# Swapping side chains in an antibody against a TPR protein

The target is the tetratricopeptide TPR_2 repeat protein from Pseudanabaena sp. ABRG5-3.

Target sequence: MYFYLNPQPSYALPQQSPTLISSLDAAALYARGVQKQRKGDFKGAIADYTASIRLNPKNADAYFNRGFVNRIRELGGNL

Starting antibody Fv, numbered sequentially along each chain: VH: QVQLVQSGSELKKPGASVKVSCKASEYTLTEYFINWVKQAPGQGFEWMGWIFPVKDIKTYAQGFTGRFVFSLDTSVSTAYLQISSLKAEDTATYYCANMDFNLIGYWGQGTTVTVSS VL: DVVMTQTPPSLPVNPGEPASISCRSSQSLLHEHGSSRVHWYLQKPGQSPQLLIYKVSNRFSGVPDRFSGSGSGTDFTLKISWVEAEDVGVYFCSQDMHYPYTFGGGTKLEIK

This is the structural model for those sequences.
Amino acid sequence: MYFYLNPQPSYALPQQSPTLISSLDAAALYARGVQKQRKGDFKGAIADYTASIRLNPKNADAYFNRGFVNRIRELGGNL
Amino acid sequence: QVQLVQSGSELKKPGASVKVSCKASEYTLTEYFINWVKQAPGQGFEWMGWIFPVKDIKTYAQGFTGRFVFSLDTSVSTAYLQISSLKAEDTATYYCANMDFNLIGYWGQGTTVTVSS
Amino acid sequence: DVVMTQTPPSLPVNPGEPASISCRSSQSLLHEHGSSRVHWYLQKPGQSPQLLIYKVSNRFSGVPDRFSGSGSGTDFTLKISWVEAEDVGVYFCSQDMHYPYTFGGGTKLEIK
């Protein structure tokens, strides 16, 4: 079993990319966004996902997670 | 390993209320959404909505916006489903389940609520 | 609502035989930037559901490799390359891309 993963590990992993340096920066931003989302820092998570997407526009989970957090903010108003 | 342990099954009369508990173990309740899912006898699953403990944010599916209330007590890592004004159609097994990044993963054992005259 | 239609509703199988379960969505689940979010659960007799496959084709922790998932768009399939007695139960597909989240009607796998 994957030692770095919770029960839903694949969407928390950095995307694999042939542009490793850019992907590593994108992966770090994505991982930070994931941690912010778990703690309820939705504004911070959106910013990190957006920055991650700019560096790696192929990470489907970053788009999905950002969309989900945006919807939560709409439901909760001033989150 | 994550475990969600639910309160015992209940027999109720129409018009009564019930409060189902869902206690999380081995992880911080505040990091995951808790979903509630209904399974009526002989039927499939019907998603009722979720609660996010960190911000006390709730979403209810359209059919569950009235008599159903999600709540939580983070001090004892427990989520609750309250159903008021019970009807025969509320007879079902109710599950809590954790959700991480929209994926429902681990489920409680279920709580059967039977509403009978 | 996205309707998830499973076939067959009942699937009697001899041990050691393969099994295949179909799940069709009432609308495309093709995501603009990625794969579909269709998941598979098993509810064994007297137990709560357990996650088997997530995001179409990923096996959850501890799930044997005889289980596999595939599909895209509206058509999704769970395959068991050989059925064992412990596989008995009801299999459900689900989607979590659109509110409300919805589940298939279930497929009861039985040993002949």

All structures and binding effects here are computed predictions, not measurements.

## Step 1

With VH F33->L + VH F101->Y + VL D96->L, the modelled interaction gets weaker. VH L33 keeps target F68 but loses I72, while VH Y101 only grazes the target, where phenylalanine lay against V34, Q37 and R38. VL L96 loses a faint contact with target F64. The binder shifts, and no single swap can be blamed.

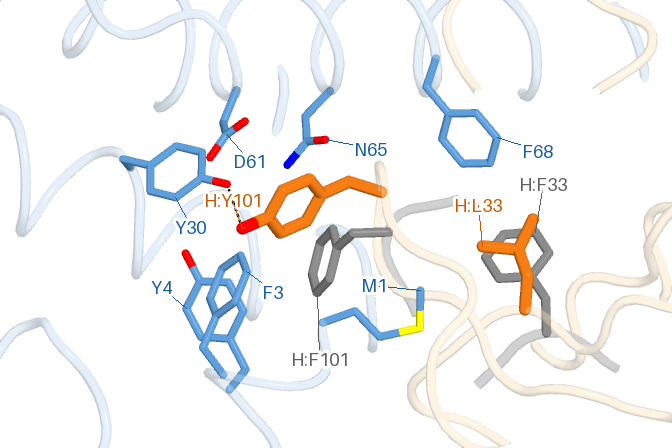
VH F101->Y + VH F33->L near target Y30, N65 and F68, with old side chains gray, new ones orange and target residues blue. In every panel, a dashed line is a polar contact in that particular model; a bond that most other predictions lack is treated as absent in the text.

## Step 2

VH F101->S + VL G34->L + VL Y99->L leaves predicted binding about the same, so the starting design remains the current lead. VH S101 gives up the ring's packing, and VL L99 only brushes target R71 and L75. Gains may offset this: VL L34 meets target Y63 and F64, VH E31 pairs with target K39, and VH N102 hydrogen-bonds to target Q37 and N65.

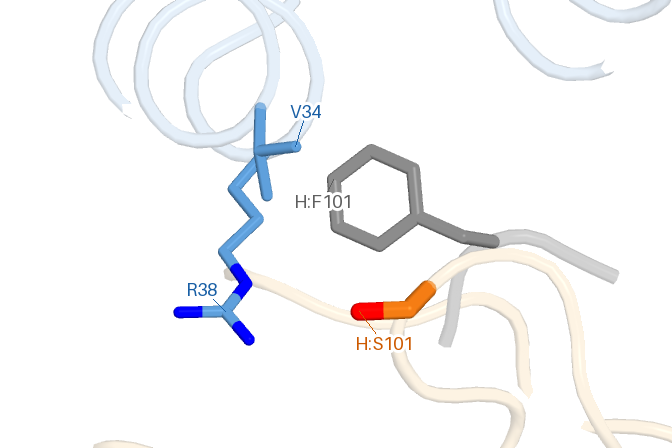
VH F101->S near target V34 and R38, with the old binder overlaid on the new pose.

## Step 3

The predicted effect of VH W50->A + VL K55->N is strongly negative. VH W50 covered target F68 and I72, and VL K55 formed a salt bridge with target D61. Losing a large hydrophobic surface and a charge pair together is plausibly costly, but the new pose is too uncertain to interpret.

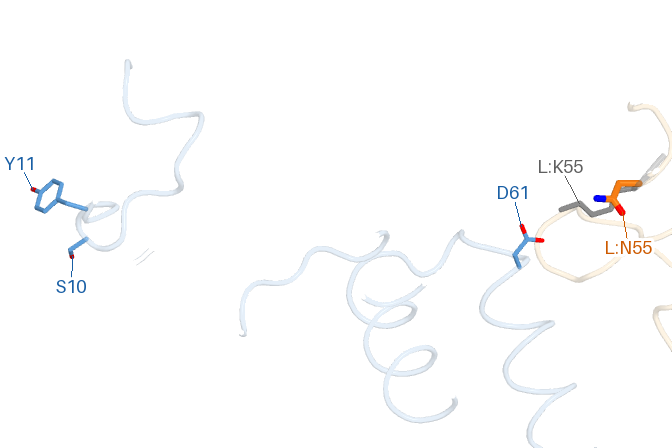
VL K55->N with target S10, Y11 and D61.

## Step 4

VH Y106->P + VL Y101->A weakens the modelled interaction. Neither tyrosine had much target contact, although VL Y101 grazed F68. The binder moves, separating VH F101 from target R38 and VL Y99 from target R71. The tyrosines may help support the CDR3 loops.

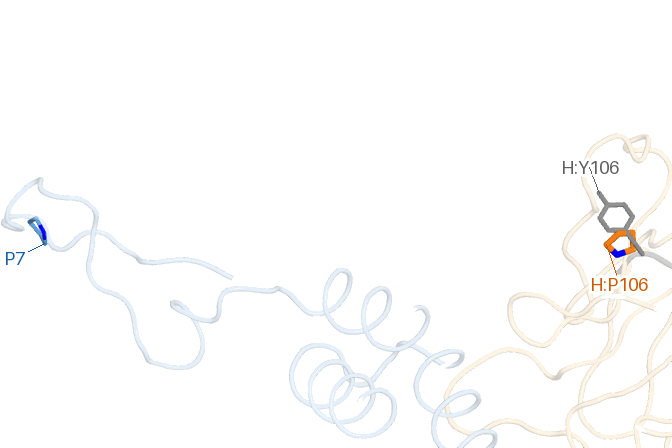
VH Y106->P near target P7.

## Step 5

For VH Y32->W + VH I57->V + VL D96->Y, the predicted effect is negative. VH W32 reaches target F3, but the shorter VH V57 loses the packing on target F42, I72 and L79. VL Y96 finds no lasting partner. The salt bridge from VH D100 to target R38 also breaks, so the losses probably outweigh the gain.

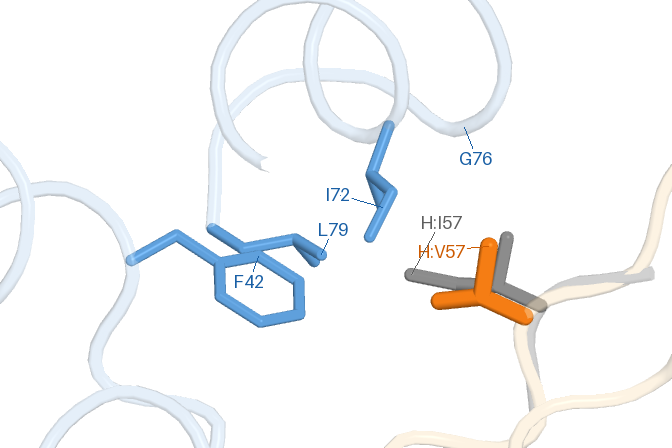
VH I57->V with target F42, I72, G76 and L79.

## Step 6

With VH I57->L + VH N102->G + VL Y99->L, the modelled interaction gets stronger, and this design becomes the current lead. VH L57 retains only target F42, VH G102 gives up packing on target F64 and F68, and VL L99 still rests against target R71. These reduced contacts do not explain the improvement. Glycine might let CDR-H3 settle more easily, but its contribution is not isolated.

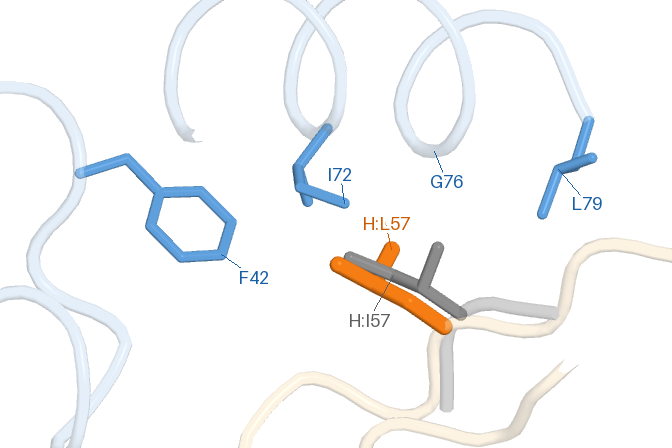
VH I57->L with target F42, I72, G76 and L79.

## Step 7

VH K58->I has a neutral predicted effect and is not kept. Although the pose shifts, neither side chain makes lasting contact with the target, which may explain why removing the charge matters little.

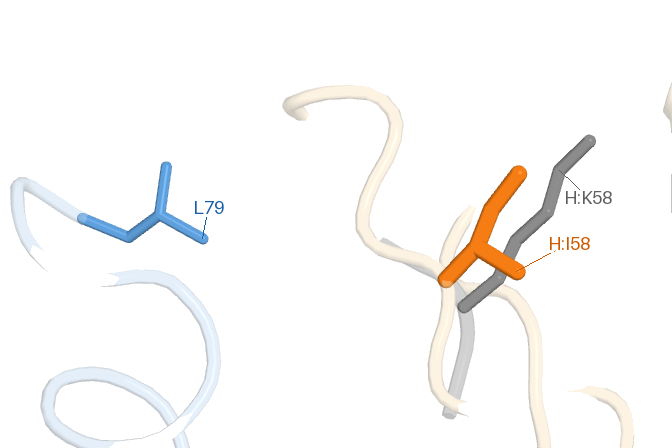
VH K58->I near target L79.

## Step 8

The swaps VH L29->D + VH G102->L make the modelled interaction weaker. VH L102 gains packing on target F64 and F68, but neighboring VH F101 loses target Q37 and N65. Leucine may crowd the loop. Alternatively, VH D29, which stays off the target, may put a charge where CDR-H1 needs hydrophobic support.

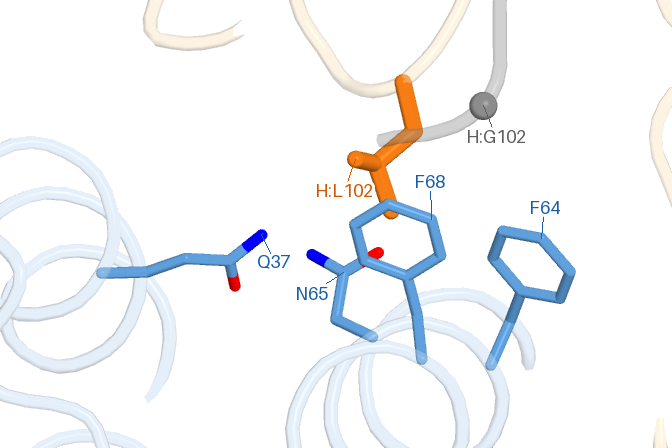
VH G102->L with target Q37, F64, N65 and F68.

## Step 9

After VL S61->D, predicted binding is essentially unchanged, and the current lead stands. This CDR-L2 position has no persistent target contact before or after. Elsewhere, VH K55 gains a hydrogen bond to the backbone of target G40, without evident benefit.

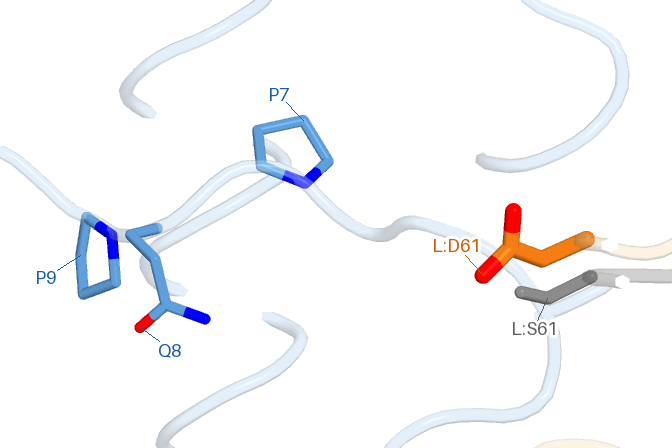
VL S61->D near target P7, Q8 and P9.

## Step 10

On its own, VH F33->L has a negative predicted effect. As in step 1, leucine keeps target F68 but loses I72, and here VH W50 loses I72 too. The broad aromatic ring in CDR-H1 appears to span this hydrophobic patch better than leucine can.

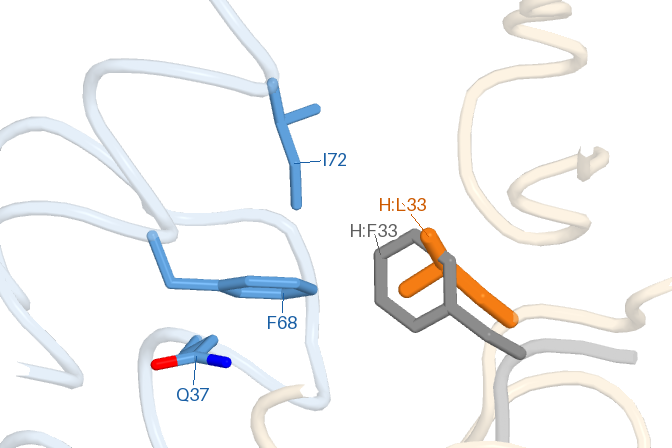
VH F33->L with target Q37, F68 and I72.

## Step 11

VH Y27->H makes little difference to the modelled interaction and is dropped. Tyrosine only skimmed target Y4, and histidine has no lasting contact. So peripheral a contact probably contributes little.

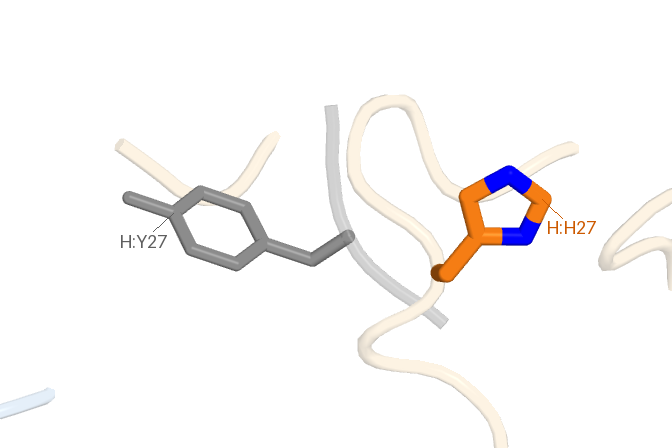
VH Y27->H, with the old binder overlaid on the new pose and no target residue close enough to draw.

## Step 12

With VH F101->S alone, the modelled interaction gets stronger, giving a new current lead. Phenylalanine lay against target V34, Q37 and N65; serine instead hydrogen-bonds to Q37 and N65. A small hydroxyl side chain seems to suit these two amides, while VH F52 and VH K55 gain contacts with target G40. In step 2, among different companions, serine did not form these bonds, so its benefit likely depends on context.

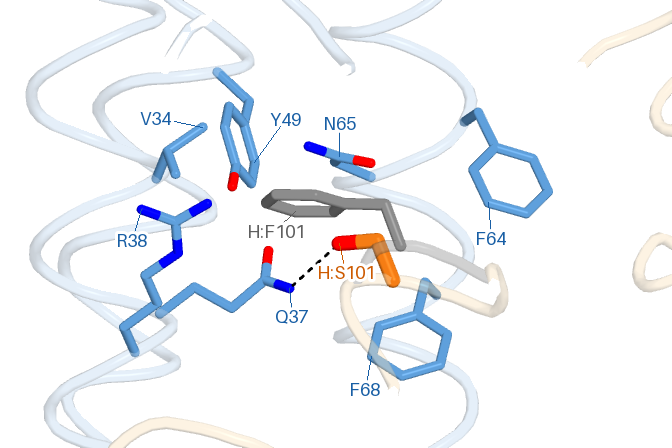
VH F101->S with target V34, Q37, R38 and N65.

## Step 13

The predicted effect of VH L29->F + VH V54->A is positive, and both swaps join the current lead. VH F29 stays off the target and may brace CDR-H1 from within. VH A54 only brushes target K39, where valine pressed against it, and VH E31 now forms a salt bridge with that lysine. VH Y106 also gains target F3. Alanine may make room for the charge pair, though the two swaps cannot be separated.

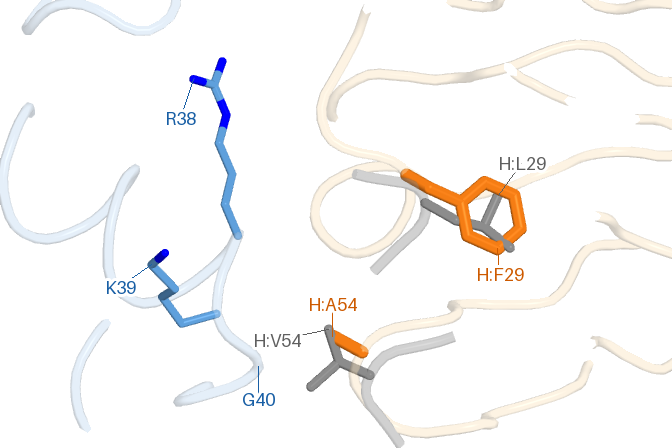
VH V54->A + VH L29->F with target R38, K39 and G40.

## Step 14

Under VH F33->T + VH A54->N + VH G105->V, the modelled interaction gets much weaker. VH N54 gains a hydrogen bond to the backbone of target K39, but VH T33 loses both target F68 and I72. VH V105 loses a light touch on target F3, and VH S101 no longer bonds to target N65. Given step 10, removing the ring is a likely contributor.

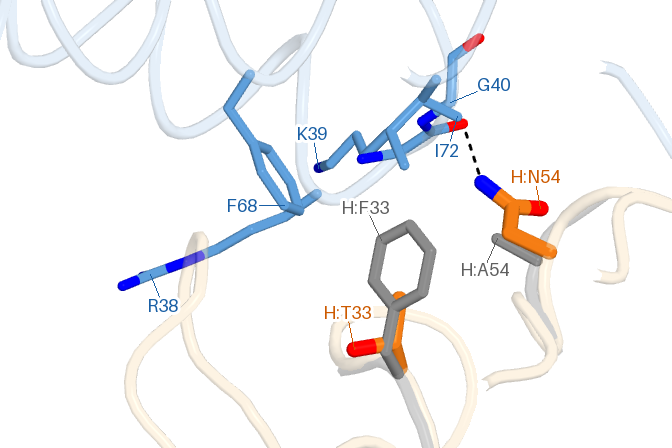
VH A54->N + VH F33->T with target K39, G40, F68 and I72.

## Step 15

VL D96->Y alone weakens the modelled interaction. Both side chains merely graze target F64. Elsewhere, VL R37 gains a salt bridge with target D61 and VH Y106 loses target F3, which does not clearly explain the result. Steps 1 and 5 also replaced this aspartate and fared worse, so it may help organize the neighboring loops.

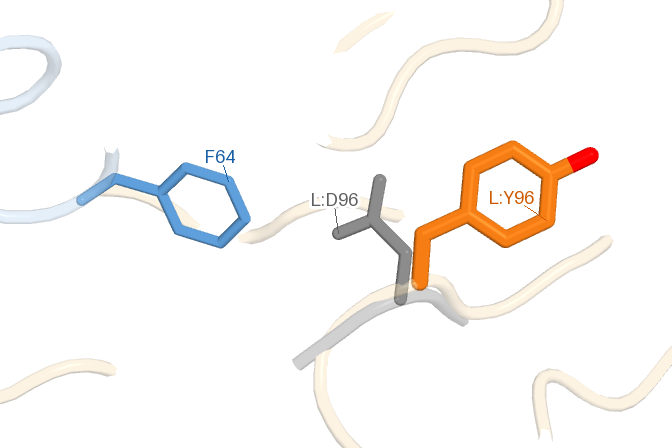
VL D96->Y beside target F64.

## Step 16

For VL H33->L, the predicted effect is roughly neutral, so the current lead is retained. Leucine keeps target Y63 and adds K58 and A60, while VH Y106 loses target F3. More packing around CDR-L1 does not necessarily improve the whole design.

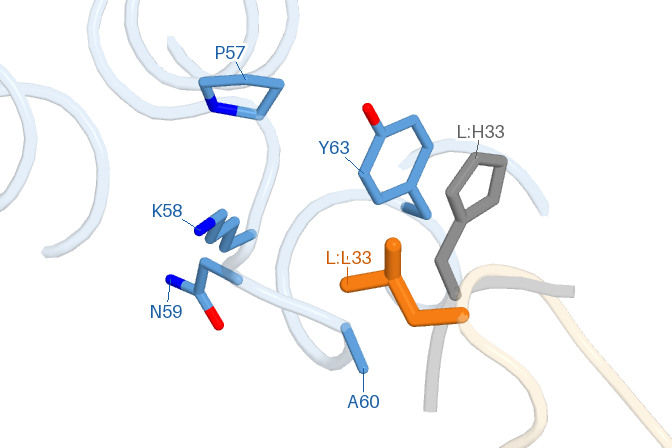
VL H33->L with target K58, A60 and Y63.

## Step 17

VH F52->S + VH D100->L + VL K55->R has a strongly negative predicted effect. VH S52 loses target G40 and F42. VH L100 touches target R38 but cannot form a salt bridge, and the pairing of VH E31 with target K39 disappears too. VL R55 preserves the bridge to target D61, making the VH swaps the likelier causes.

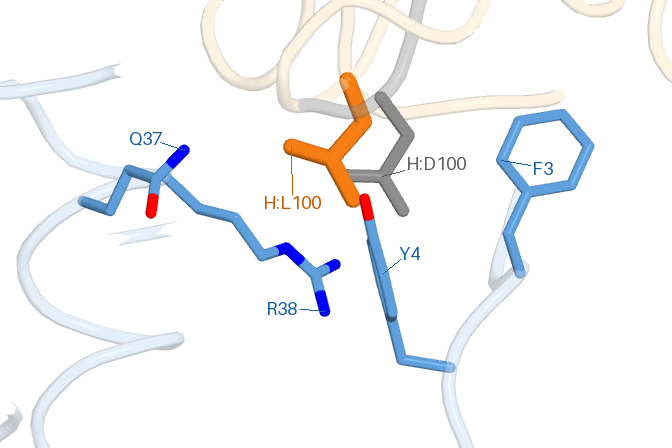
VH D100->L with target F3, Y4, Q37 and R38.

## What the predictions favor

The best design comes from step 13 and carries VH L29->F + VH V54->A + VH I57->L + VH F101->S + VH N102->G + VL Y99->L. Its modelled interaction is much stronger than the starting design's, and its interface is confidently predicted.

Final sequences: VH: QVQLVQSGSELKKPGASVKVSCKASEYTFTEYFINWVKQAPGQGFEWMGWIFPAKDLKTYAQGFTGRFVFSLDTSVSTAYLQISSLKAEDTATYYCANMDSGLIGYWGQGTTVTVSS VL: DVVMTQTPPSLPVNPGEPASISCRSSQSLLHEHGSSRVHWYLQKPGQSPQLLIYKVSNRFSGVPDRFSGSGSGTDFTLKISWVEAEDVGVYFCSQDMHLPYTFGGGTKLEIK

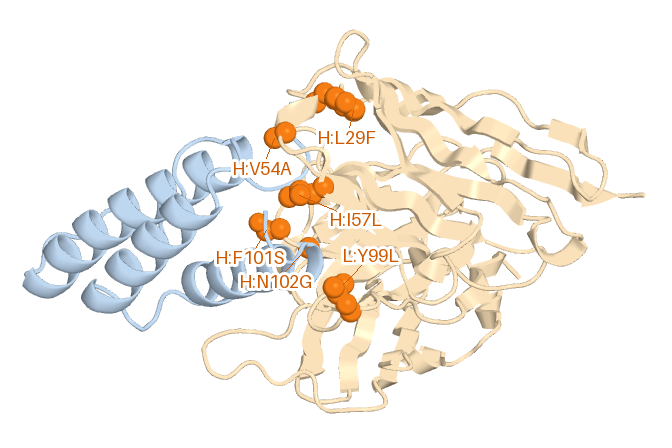
The final complex, with the target pale blue, the binder pale orange and side chains that differ from the start as orange spheres.

The predictions favor aromatic cover for the target's hydrophobic residues: VH F33 on F68 and I72, VH W50 on F68, and VH F52, beside VH L57, on F42. They also favor complementary charges, with VH D100 facing target R38, VH E31 facing target K39 and VL K55 facing target D61. Target Q37 and N65 suit a small hydrogen-bonding residue, VH S101.

Small residues at VH 54 and 102 and hydrophobic ones at VH 29 and VL 99 accompany the improvements, though none was tested alone. The clearest changes to avoid are VH F33->L and VL D96->Y, each predicted to be harmful by itself. Stripping the rings from VH 50 and 52, or the charges from VH 100 and VL 55, also looks risky, on evidence from combined swaps.